# Designing a minibinder for tRNA-specific adenosine deaminase

The target is a bacterial tRNA-specific adenosine deaminase.

Target sequence: MDDMYWMEQALEQARRAQAVGEVPVGAVLVADSRVIGTGRNAPVSTRDPTAHAEIGALRSAADARGNYRLPGTVLYVTVEPCTMCVGAIVHARVARVVFGAAEPKAGASDLFADARYNHRVAVTGGVLAEECGALLSAFFRSRRGSV

Starting binder: MSEEKEEIAKALAALEFADDKADLKLGEAELVQKIDKEEEKLIKKLTPEESREANKLLSEGTPEELKKGYEIYKEGGGSDDPELLEKLAKIFDQ

All structures and effects described here are a structural model's predictions, unverified by experiment.

## Helix 3 and the N118 loop

Problem 1. The starting binder is the first parent sequence, the running best against which each step is judged. Its D23 (helix 1) hydrogen-bonds to target N118, and its R52 (helix 3) to the backbone of target D63, while lying against target G66. Is the D23N, R52K variant a weaker or stronger partner?

Solution. Weaker, the prediction suggests, so the parent sequence stays. The variant has no reliable pose. Losing aspartate's charge or arginine's branched tip could be responsible.

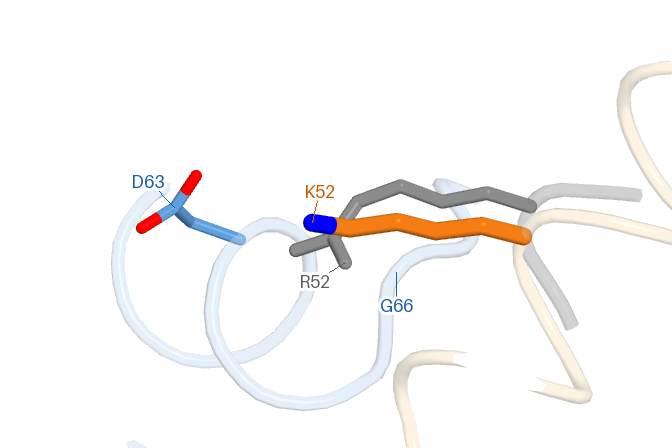
R52K near target D63 and G66, with the old side chain gray, the new one orange and target residues blue. Each close-up shows one of several predicted models, with close polar atoms joined by dashes; the discussion ignores those that don't recur across predictions.

Problem 2. Binder A22 grazes target N118, K44 forms a salt bridge with target D32, and P48 rests on target A64 and R65. Are A22L, K44R and P48L deleterious to binding?

Solution. Yes, severely so in the model, which finds no convincing complex. All three side chains grow, so crowding is plausible.

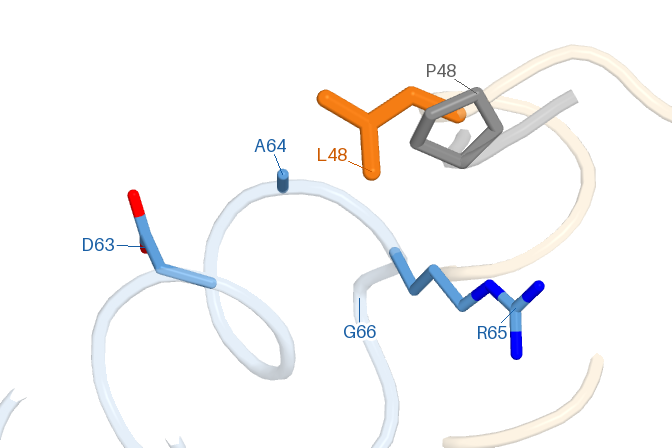
P48L beside target residues D63 to G66.

Problem 3. Binder L12 brushes target N67, N55 hydrogen-bonds to it, and E28 makes a backbone hydrogen bond to target N118. Is binding gained or reduced with L12E, E28D and N55D?

Solution. Greatly reduced, by prediction, with no dependable pose. Two new acids near target N67 may be unwelcome, and aspartate cannot donate a hydrogen bond as asparagine does.

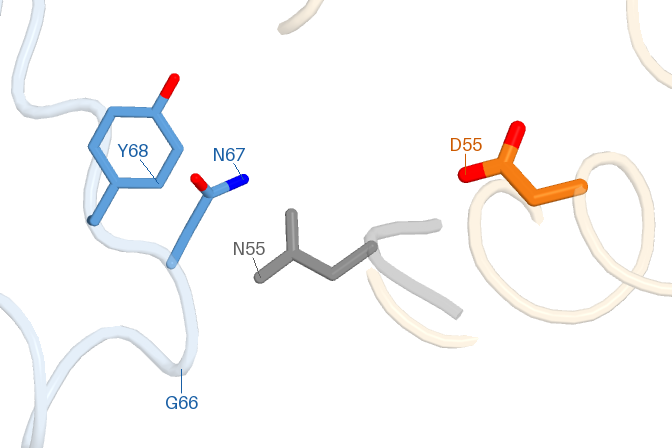
N55D, overlaid on the parent pose, with target G66, N67 and Y68.

Problem 4. In helix 3, binder S51 hydrogen-bonds to target N67, and R52 touches target D63 and G66. What are S51N and R52E likely to do to binding?

Solution. Likely enhance it greatly, and this variant becomes the parent sequence. N51 keeps the hydrogen bond and also packs against target G66 and N67. E52 gives up the D63 bond but meets G66 backbone to backbone. In helix 1, D19 gains a salt bridge to target R69, while E16 loses its backbone bond there. Asparagine's larger amide may fit this loop more snugly, though the step tests both mutations together.

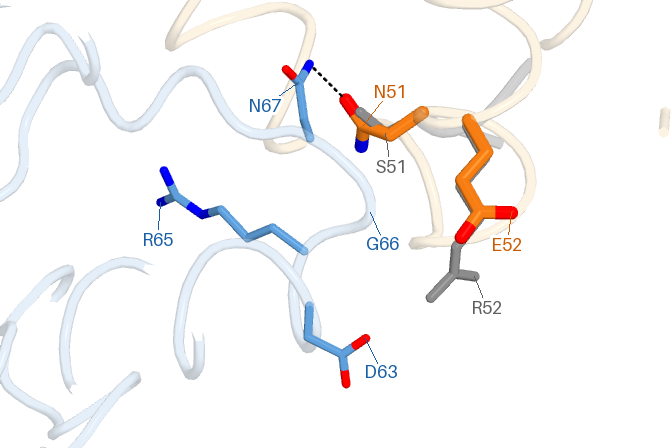
S51N and R52E with target D63, R65, G66 and N67.

## Around target R69, R93 and P71

Problem 5. Binder E16 hydrogen-bonds to target N67 and pairs with R69. In helix 2, Q33 bonds to the backbone of target R120, and E40 lies on target P71 and G72. Is the E16T, Q33E, E40I variant a weaker or stronger partner?

Solution. Much weaker, the model indicates, and it cannot be placed with confidence. Threonine lacks the reach and charge of E16, one possible cause among three.

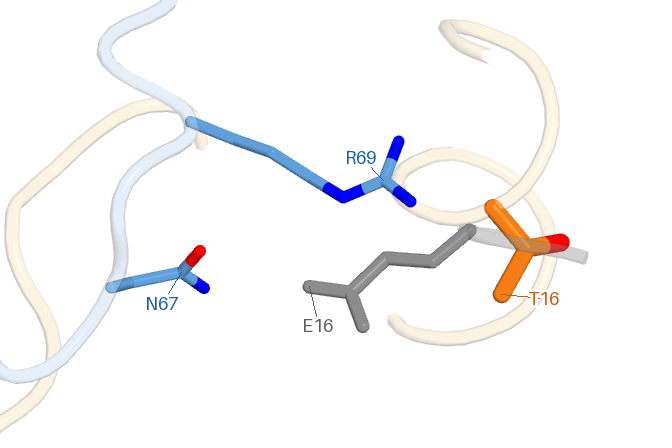
E16T, overlaid on the parent pose, with target N67 and R69.

Problem 6. Binder D19 forms salt bridges with target R69 and R93, and D36 packs against R93; both hydrogen-bond to target H119. In the loop, L26 touches target R116. Are D19E, L26E and D36E deleterious to binding?

Solution. No; they are predicted to be advantageous, and all three enter the parent sequence. E19 keeps both bridges and packs against R93, but loses H119. E36 keeps its H119 bond and adds packing there and a bridge to R93. E26 leaves R116 and only skims target N118. Binder D23 also gains an R93 bridge, as a backbone bond to N118 passes from it to A22. The longer acids probably surround the positive arginine more fully.

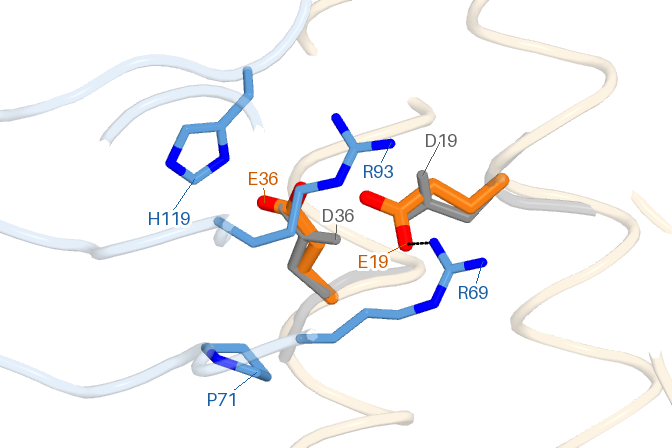
D19E and D36E with target R69, P71, R93 and H119.

Problem 7. Binder E28 makes a backbone bond to target N118, and I43 in helix 2 sits on target P71. Is binding gained or reduced with E28D and I43K?

Solution. Sharply reduced in the prediction, which yields no trustworthy pose. Lysine may be a poor cover for the nonpolar proline ring, though E28D also features in the setback of step 3.

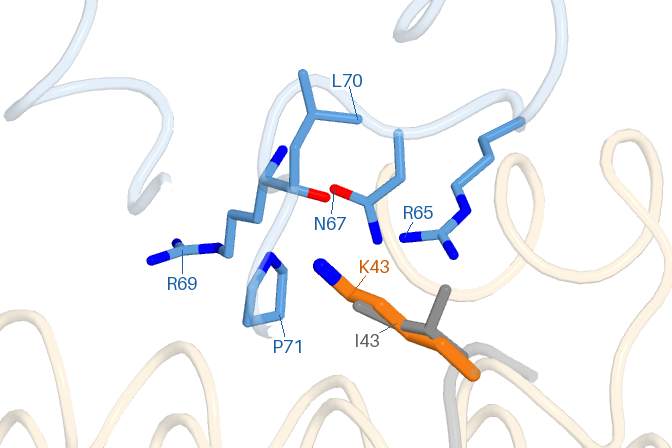
I43K, overlaid on the parent pose, with target R65, N67, R69 and P71.

Problem 8. Binder A29, at the start of helix 2, makes a backbone bond to target N118 and nestles against it and R120. I43 covers target P71. What are A29K and I43R likely to do to binding?

Solution. Likely diminish it greatly, with no clear docking. Both add long, positive side chains near target arginines, suggesting repulsion or crowding.

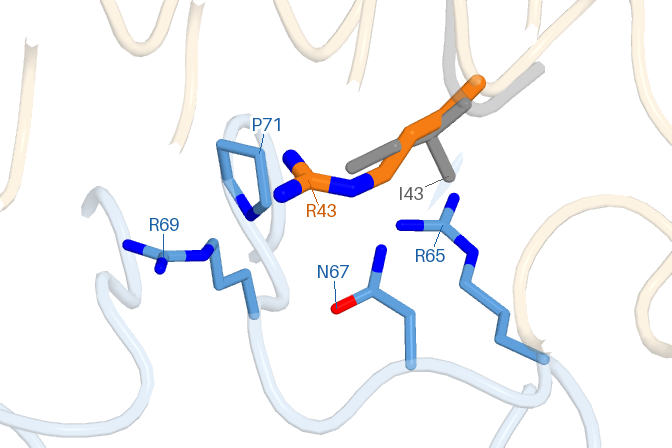
I43R, overlaid on the parent pose, with target R65, N67, R69 and P71.

Problem 9. In helix 1, E16 engages target N67 and R69, while E19 bridges target R69 and R93. Is the E16Q, E19D variant a weaker or stronger partner?

Solution. Weaker, according to the model. Q16 still lies against R69 but loses the salt bridge and the N67 bond. D19 keeps both bridges without packing on R93. Binder D20 and L24 gain contacts around target N118, while A22 and D23 lose theirs, including D23's R93 bridge. Charge at 16 and reach at 19 may both matter.

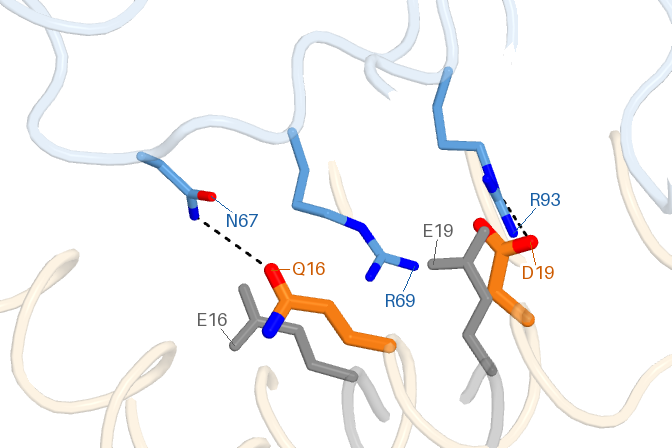
E16Q and E19D with target N67, R69 and R93.

Problem 10. Binder E39 lightly touches target R69 and P71, and P48 rests on target A64 and R65. Are E39Y and P48Y deleterious to binding?

Solution. Yes, the predicted harm is large. Y39 packs against P71, but Y48 retains only R65. Despite small gains elsewhere, binder A22, V32 and E36 lose contacts with target N118, H119 and R93, respectively. The bulky rings may shift the whole binder.

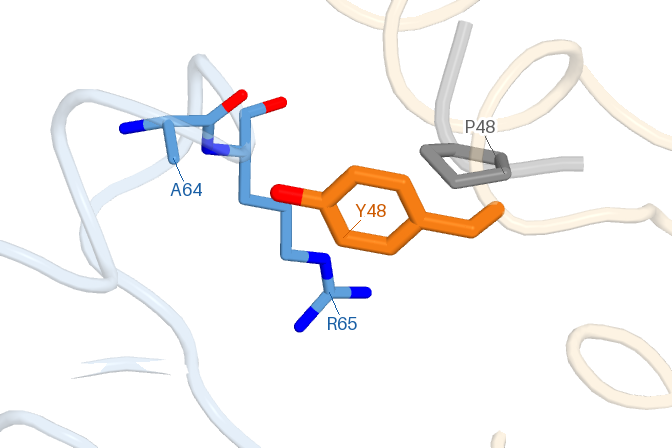
P48Y with target A64 and R65, the parent binder overlaid on the new pose.

Problem 11. Binder E16 reaches both target N67 and R69, while L58 in helix 3 grazes R69. Is binding gained or reduced with E16D and L58I?

Solution. Computed binding is greatly reduced. D16 keeps its packing and salt bridge with R69 but misses N67, and I58 still only grazes R69. Charge alone seems insufficient at 16, although isoleucine could also strain helix 3.

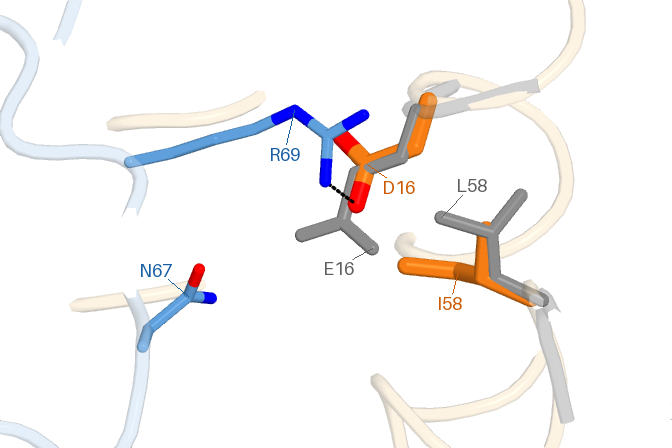
E16D and L58I with target N67 and R69.

## The faces meeting target H119 and N67

Problem 12. Along helix 2, A29 contacts target N118 and R120, V32 contacts N118 and H119, and E40 contacts P71 and G72. What are A29N, V32S and E40M likely to do to binding?

Solution. Likely diminish it a great deal. N29 and S32 keep only packing against N118, M40 keeps only P71, and binder D23 loses its N118 bond. New contacts from binder E16 and E39 to target R69 apparently cannot offset the looser fit.

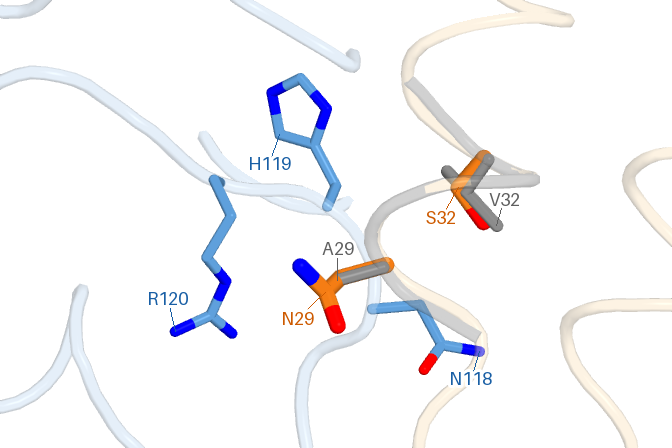
A29N and V32S with target N118, H119 and R120.

Problem 13. Binder L12 and L58 make only glancing contact with target N67 and R69, respectively. Is the L12E, L58Y variant a weaker or stronger partner?

Solution. Far weaker, it is predicted, with no settled pose. Such slight contacts do not explain this; the leucines may support the binder's own fold.

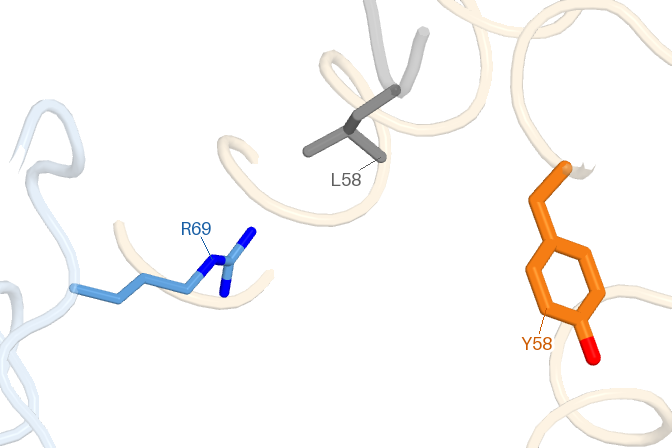
L58Y, overlaid on the parent pose, with target R69.

Problem 14. Binder V32 packs against target N118 and H119, and N55 hydrogen-bonds to target N67. Are V32T and N55Y deleterious to binding?

Solution. Yes, deleterious in the model. T32, shaped like valine, keeps both contacts, but Y55 finds no lasting partner. Binder D23 loses its N118 bond and E36 its bridge to target R93. The missing amide at 55 is a plausible cause, though threonine's polarity may contribute.

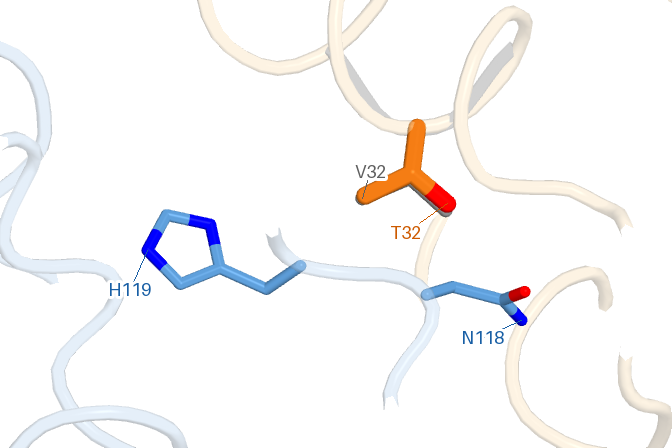
V32T with target N118 and H119.

Problem 15. Binder L12 skims target N67 and E26 skims target N118, while E36 packs against and bonds to target R93 and H119. Is binding gained or reduced with L12F, E26Y and E36L?

Solution. Predicted binding is heavily reduced, and no credible complex emerges. Leucine can make neither of E36's polar bonds, which may matter more than the two new rings.

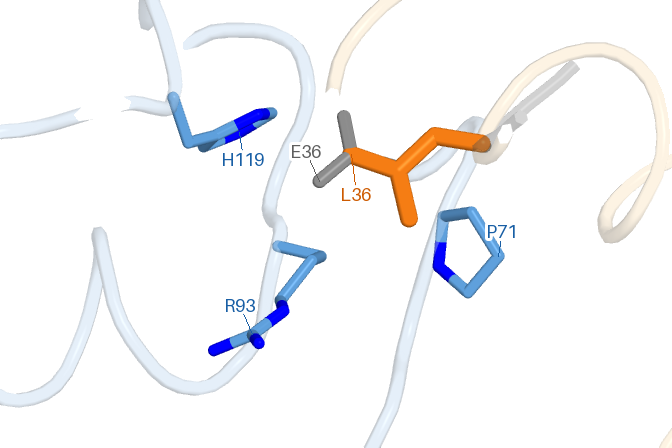
E36L with target P71, R93 and H119.

Problem 16. Binder L12 lies at the edge of target N67, and E16 bonds to target N67 and R69. What are L12M and E16R likely to do to binding?

Solution. Likely diminish it severely; the pose becomes uncertain. Arginine facing R69 probably turns attraction into repulsion, though every variant altering L12 has also fared poorly.

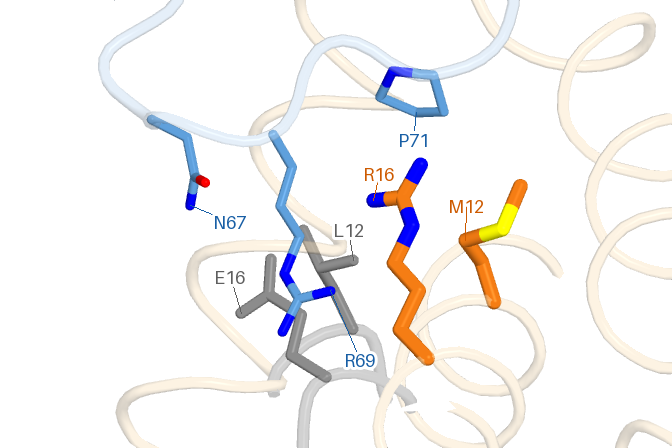
L12M and E16R with target N67, R69 and P71.

Problem 17. Binder E28 makes a backbone bond to target N118, while N51 packs against target G66 and N67 and hydrogen-bonds to the latter. Is the E28P, N51E variant a weaker or stronger partner?

Solution. Much weaker, by prediction, with no well-defined pose. Proline lacks a backbone NH and may distort the loop, while glutamate at 51 loses the amide's hydrogen-bond donor.

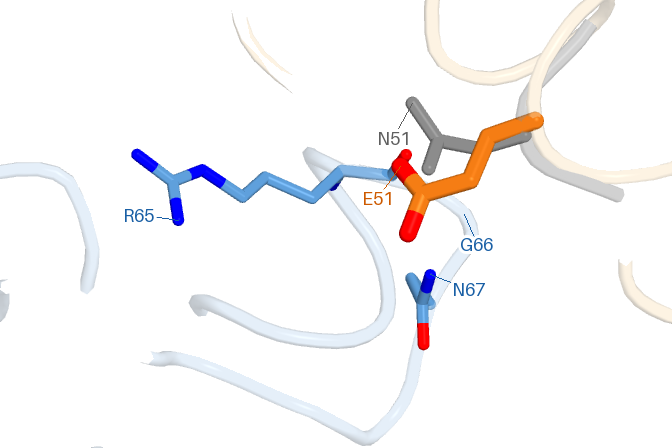
N51E, overlaid on the parent pose, with target R65, G66 and N67.

Problem 18. Binder K21 in helix 1 has no persistent target contact, and E52 lies against target G66. Are K21Q and E52R deleterious to binding?

Solution. No, they are predicted to be about neutral, and the parent sequence stays. Q21 remains unengaged, while R52 packs against G66 and bonds to it backbone to backbone. Binder E16 gains a backbone bond to target R69, and A22 loses one to N118. Since restoring arginine changes little, S51N probably supplies most of the gain in step 4.

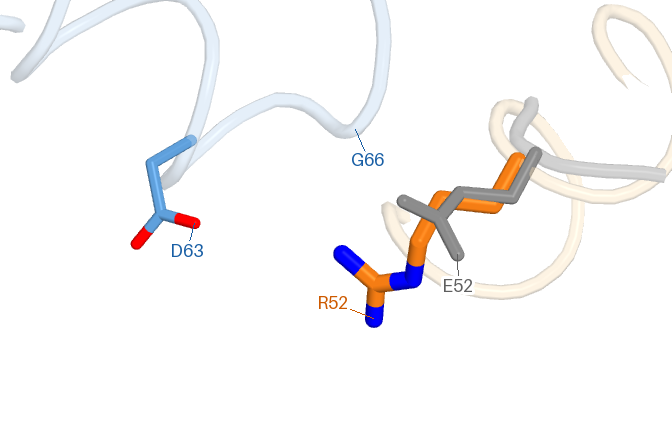
E52R with target D63 and G66.

## What the target wants

The best design comes from step 6 and carries D19E, L26E, D36E, S51N and R52E. It is predicted to bind far better than the starting binder, with a confidently modelled interface.

Final binder: MSEEKEEIAKALAALEFAEDKADLKEGEAELVQKIEKEEEKLIKKLTPEENEEANKLLSEGTPEELKKGYEIYKEGGGSDDPELLEKLAKIFDQ

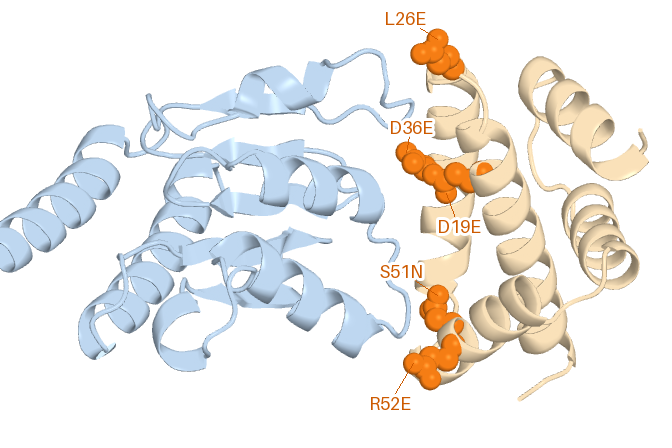
The final complex, with the target pale blue, the binder pale orange and the changed side chains as orange spheres.

The predictions favor acids around target R69 and R93: glutamate at binder positions 16, 19 and 36, supported by aspartate at 20 and 23. Length seems to count alongside charge, letting E16 also reach target N67 and E36 engage both R93 and H119. They also favor asparagine at binder positions 51 and 55 to hydrogen-bond with target N67, while 52 accepts either glutamate or arginine.

Target N118 is held largely by backbone bonds from binder residues 22, 25 and 27 to 29, which argues for preserving that loop's shape. Compact nonpolar residues suit the packing sites: binder A29 and V32 around target N118, I43 on target P71, and P48 on target A64 and R65. Binder E40 against target P71 and G72, and K44 paired with target D32, complete the interface.

Because the mutations come in groups, individual blame is tentative. Still, the predictions disfavor positive charge at binder positions 16, 29 and 43, a shortened or neutral residue at 16, bulk at 48, and replacement of L12, E28, N55 or L58.